Interviewer: What is the target?

Designer: It is the flagellar protein FliJ from Enterococcus, or possibly one domain of it. The site runs along its helices, where nonpolar side chains lie among charged ones. The structures and binding effects here may be plausible, but all are computed, not measured.

Interviewer: The target's sequence is MDKELFGLRMKVEETEEELNELKKSVGEIPFAYEACQKAINQQKEIWERVLHFSKGTDSERQVYQKLEALEDKQRKFTRAFSMADEEIEKELADRKARYERAEQLFEKGRREVLDENNV

The starting binder, an 86-residue minibinder, is MIDKKIKKFKINKKFFKSLDDVEKIVLKVLMLIADILKNIVKEAEDDDDDDDDDDEEKKKKRIKKLKEAIKEIKEIVKDILEDDED

What's the binding outcome of E72->Y in the binder's second helix?

Designer: A large predicted improvement. The glutamate rests only against the target's M83. Tyrosine packs against target R79, A80 and M83 and hydrogen-bonds to R79, while binder S18 gains a hydrogen bond to target Q43. A broad ring with a polar tip seems to suit this partly greasy, partly charged patch. This mutant becomes the working design.

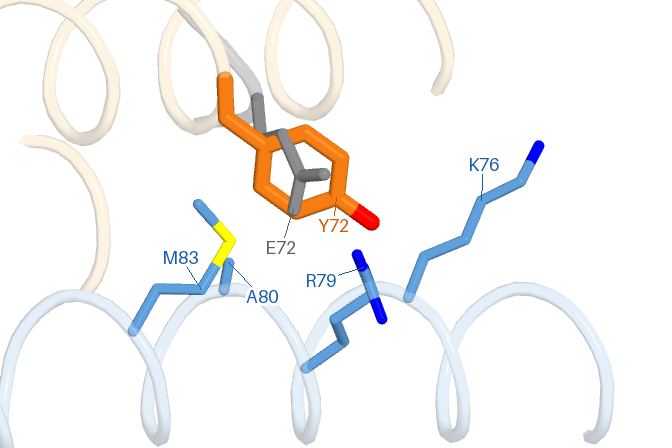
E72->Y near target K76, R79, A80 and M83, with the old side chain gray, the new one orange and target residues blue. Here and below, any dashes link polar atoms that lie close in one sampled model; the text counts only contacts that most of the models share.

Interviewer: Suppose D83->S is introduced, further along that helix. What happens to binding?

Designer: Probably little change. Aspartate forms a salt bridge with the target's K73, and serine replaces it with a hydrogen bond, which suggests the charge is dispensable here. A few contacts elsewhere drop out, but the prediction hardly moves. D83 stays.

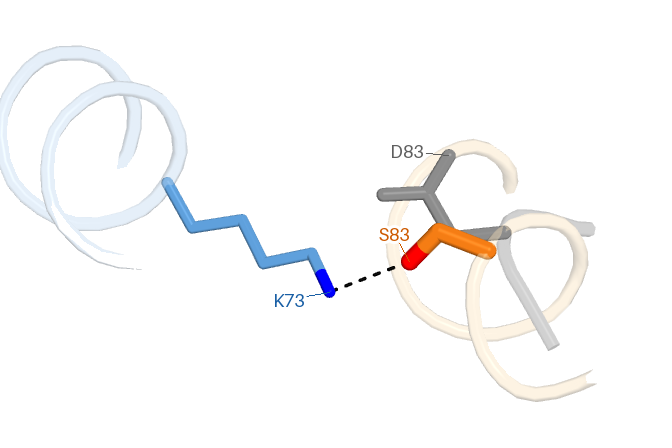
D83->S beside target K73.

Interviewer: Compared with the working design, does L37->V in the first helix improve binding?

Designer: No, predicted binding declines sharply. Leucine lies against the target's A84 and I88, whereas the valine mutant has no reliable bound arrangement. Valine is shorter and less comfortable in a helix, so it may fail to reach that surface. Leucine is kept.

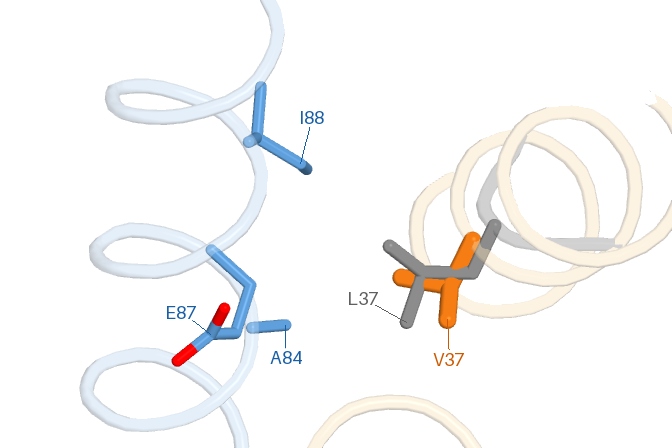
L37->V near target A84, E87 and I88.

Interviewer: Does its neighbor's edit, I36->L, bring stronger binding?

Designer: No, binding is predicted to weaken greatly. Isoleucine touches the target's S25, V26 and I29, and leucine holds on to V26 alone. Binder L19 also loses target W47. The two side chains are the same size, so the branching probably matters. I36 stays.

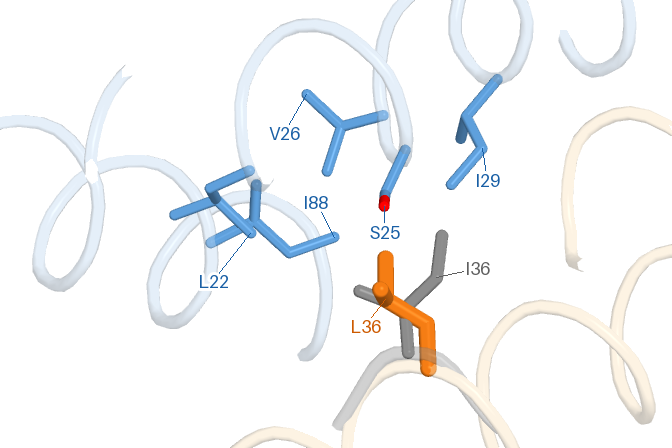
I36->L among target L22, S25, V26, I29 and I88.

Interviewer: What's the outcome of L30->I, also in the first helix?

Designer: A large reduction in predicted binding. Leucine sits against the target's F77, and with isoleucine no convincing complex emerges. Moving the branch next to the backbone may spoil the fit against that ring. The working design keeps L30.

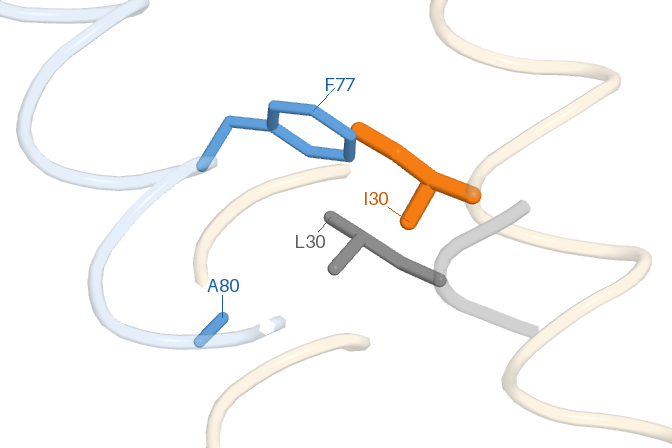
L30->I near target F77 and A80.

Interviewer: Suppose E23->N goes into the same helix. What happens?

Designer: Binding would likely improve. Glutamate makes a salt bridge with the target's K73, and asparagine hydrogen-bonds to it instead. Binder A69 also picks up target M83. A shorter, neutral partner may fit better by this lysine, which binder D83 also pairs with, though the contacts don't settle the reason. The working design is now E72->Y/E23->N.

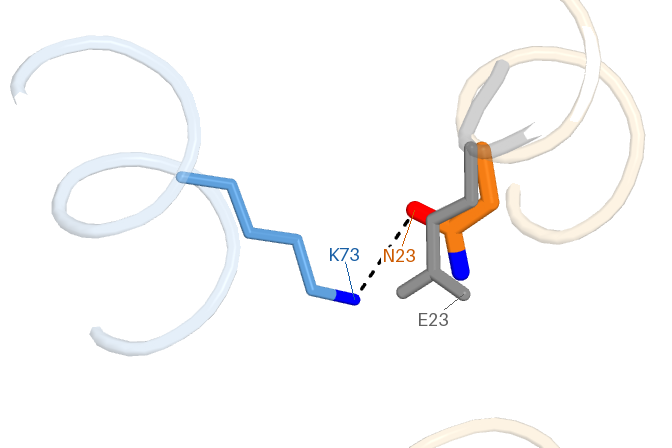
E23->N beside target K73.

Interviewer: On this new background, does I36->L improve binding?

Designer: No, predicted binding declines, though less steeply than before. Leucine keeps the target's V26 and I29 and reaches I88, but gives up S25. Binder F16 loses target W47, and binder D83 loses its salt bridge to K73. On both backgrounds leucine lets go of S25 and distant contacts suffer, hinting that isoleucine helps seat the whole helix. It stays.

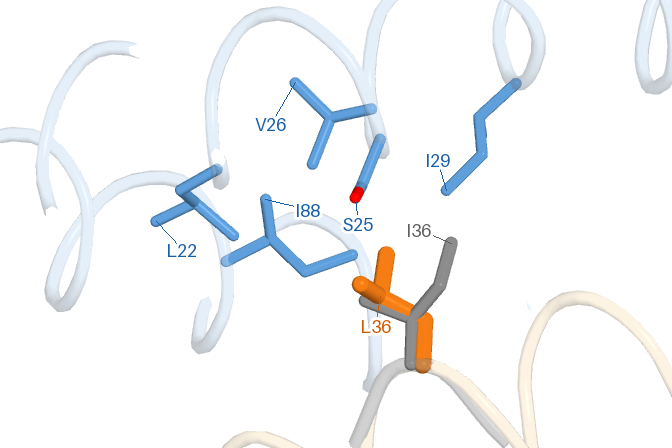
I36->L on the N23 background, among target L22, S25, V26, I29 and I88.

Interviewer: Does I40->H, a turn further on, bring stronger binding?

Designer: No, modelled binding is much weaker. Isoleucine packs against the target's L22 and E91, while the histidine mutant finds no dependable pose. A flat, polar ring is probably a poor partner for L22. The edit is dropped.

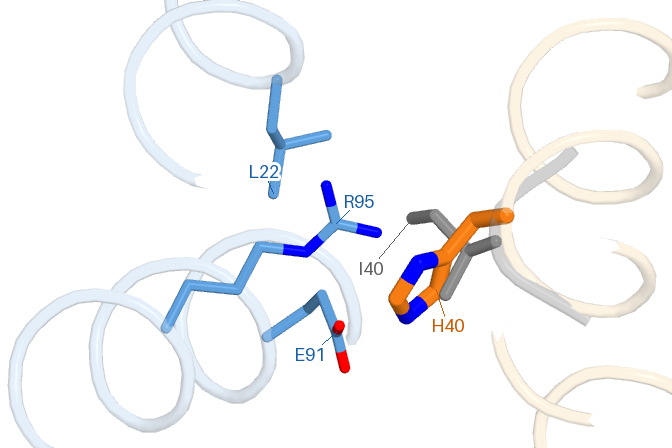
I40->H laid onto the earlier design's pose, near target L22, E91 and R95.

Interviewer: Back in the second helix, what's the outcome of Y72->G?

Designer: A predicted reduction. Tyrosine covers the target's R79, A80 and M83, and glycine makes no lasting contact. The bond from binder S18 to target Q43 goes too. The missing ring is the likely cause, although glycine may also loosen the helix. Y72 stays.

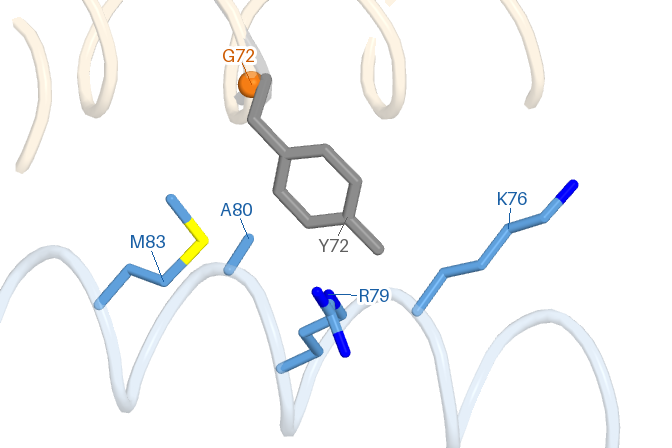
Y72->G near target K76, R79, A80 and M83.

Interviewer: Suppose Y72->E restores the starting residue. What then?

Designer: Binding would probably weaken a great deal. Glutamate forms a salt bridge with the target's R79 and touches M83, but leaves A80. Binder V26 also loses target C36 and I40. Charge pairing apparently cannot replace the ring's packing, though the local contacts don't explain why glutamate fares worse than glycine. Tyrosine is kept.

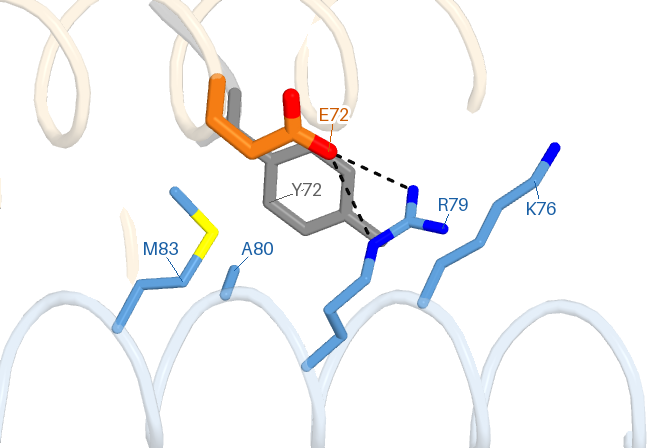
Y72->E near target K76, R79, A80 and M83.

Interviewer: Does R62->Y, earlier in that helix, improve on the working design?

Designer: No, predicted binding is on a par. Arginine leans on the target's K90 and forms a salt bridge with E91. Tyrosine packs against E91 and hydrogen-bonds both to it and to the backbone of target E87. One set of polar contacts seems to stand in for the other. R62 remains.

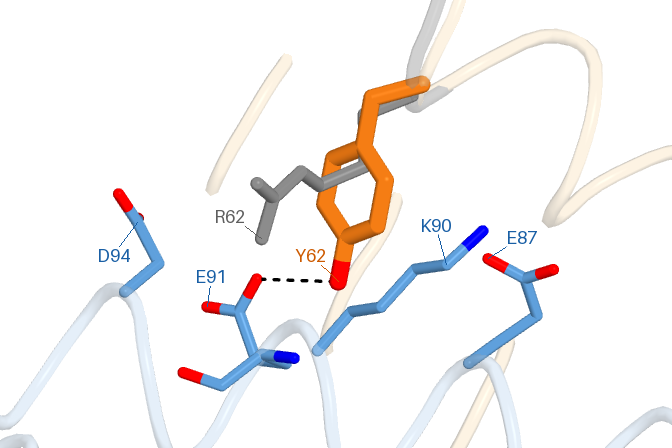
R62->Y near target E87, K90, E91 and D94.

Interviewer: Does I6->V, near the binder's N-terminus, bring stronger binding?

Designer: No, the prediction matches the working design. I6 hydrogen-bonds through its backbone to the target's S59, and valine has no persistent contact. That bond at the fringe of the interface seems to count for little. The edit isn't carried forward.

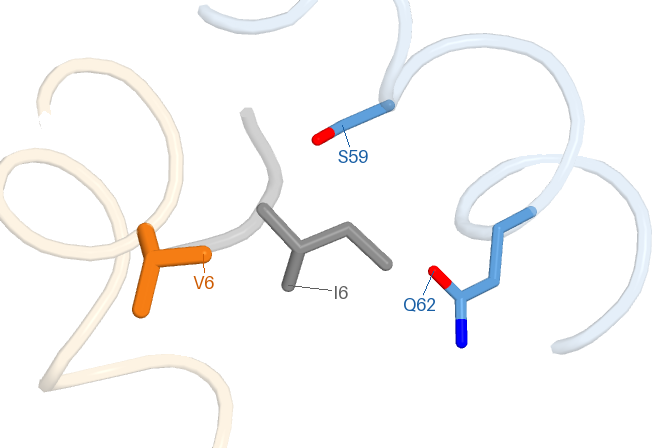
I6->V near target S59 and Q62.

Interviewer: What's the outcome of E68->Y in the second helix?

Designer: No meaningful predicted shift. Glutamate only grazes the target's M83, and tyrosine packs against it. But binder A69 loses M83 and binder S18 loses its bond to target Q43, so the gain may simply be offset. E68 stays.

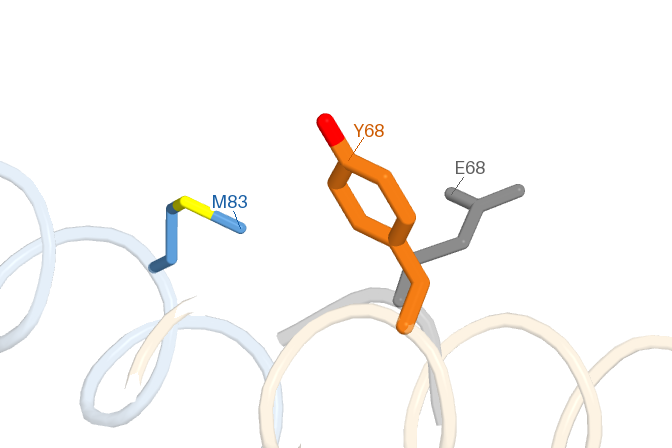
E68->Y beside target M83.

Interviewer: Suppose V29->G is introduced in the first helix. What happens?

Designer: Binding would likely improve. Valine packs against the target's A32 and F77, while glycine just brushes A32, C36 and F81. Its neighbors gain, however: binder I25 reaches target A35 and A39, and binder L32 reaches target E28. Binder I36 loses target V26, and the D83 salt bridge goes. Removing bulk may let the helix settle closer, outweighing those losses and glycine's usual cost to a helix. V29->G joins the working design.

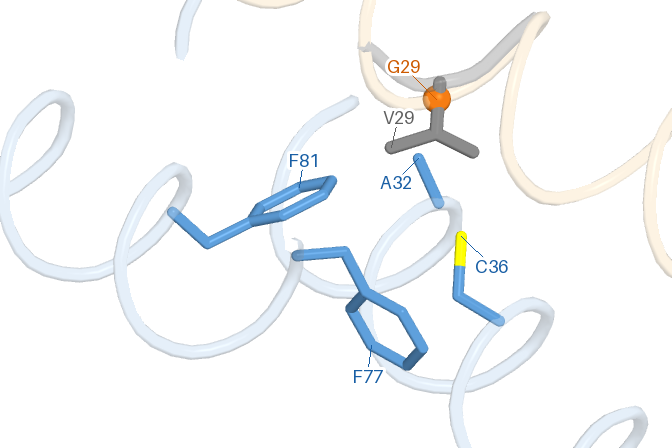
V29->G near target A32, C36, F77 and F81.

Interviewer: Compared with that design, does S18->Y in the same helix improve binding?

Designer: No, predicted binding declines. Serine hydrogen-bonds to the target's Q43. Tyrosine bonds to Q42 instead and packs against Q42 and I46, while binder V26 loses target F77. The larger side chain may nudge the helix off a more valuable contact. S18 is kept.

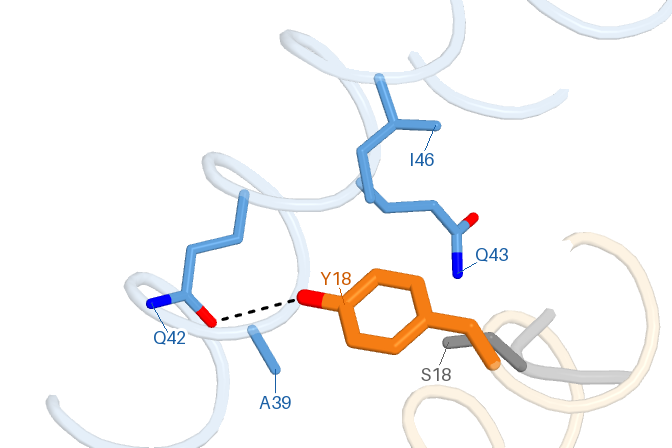
S18->Y near target A39, Q42, Q43 and I46.

Interviewer: Does A69->L in the second helix bring stronger binding?

Designer: No, predicted binding is about level. Alanine touches the target's M83, and leucine adds A84. Binder F9 also gains contacts far away, but binder L37 loses A84, and Y72 loses target R79 and M83. Leucine seems to take over surface its neighbors already cover. A69 stays.

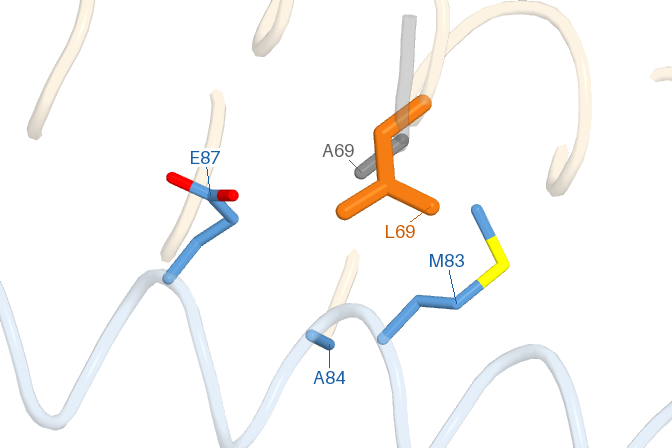
A69->L near target M83, A84 and E87.

Interviewer: What's the outcome of I40->N in the first helix?

Designer: A large predicted reduction. Isoleucine's packing against the target's L22 and E91 gives way to no trustworthy pose at all. With histidine doing likewise, this position appears to need a nonpolar side chain despite the charges nearby. I40 stays.

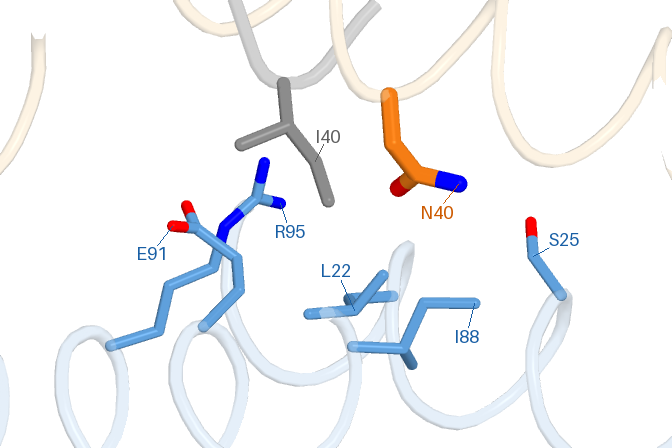
I40->N near target L22, S25, I88, E91 and R95.

Interviewer: Which design comes out best overall?

Designer: E72->Y/E23->N/V29->G, which has a confidently modelled interface and far better predicted binding than the start. Its sequence is MIDKKIKKFKINKKFFKSLDDVNKIVLKGLMLIADILKNIVKEAEDDDDDDDDDDEEKKKKRIKKLKEAIKYIKEIVKDILEDDED

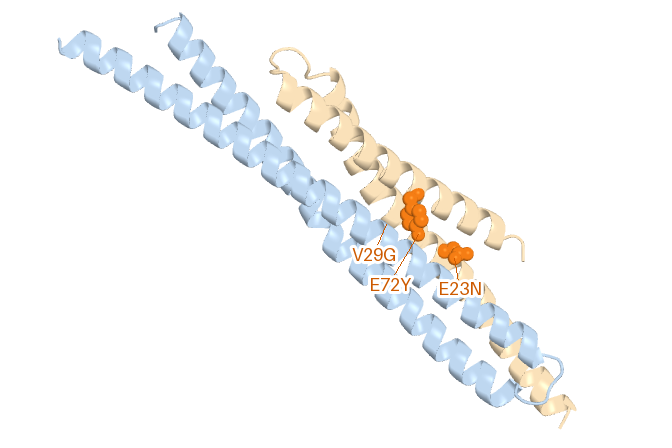
The whole final complex, with the target pale blue, the binder pale orange and the side chains that differ from the start as orange spheres.

Interviewer: So what does this target want from a binder?

Designer: The predictions favor a closely fitted nonpolar stripe on the binder's first helix: L30 against target F77, I36 against S25, I29 and I88, L37 against A84 and I88, and I40 against L22 and E91. Binder F15, F16, V22, V26 and I33 extend that stripe, though no edit tests them. On the second helix, they favor tyrosine at 72, spread across target R79, A80 and M83.

Elsewhere in the binder they favor small side chains: glycine over valine at 29, neutral asparagine over glutamate at 23 facing target K73, and serine over tyrosine at 18 facing target Q43. Binder positions 6, 62, 68, 69 and 83 tolerate the edits tried without predicted gain.

They argue against changing the length or branching at 30, 36 and 37, putting polar residues at 40, or giving up the ring at 72, even for a salt bridge. On this target, how a side chain fits appears to matter more than pairing another charge.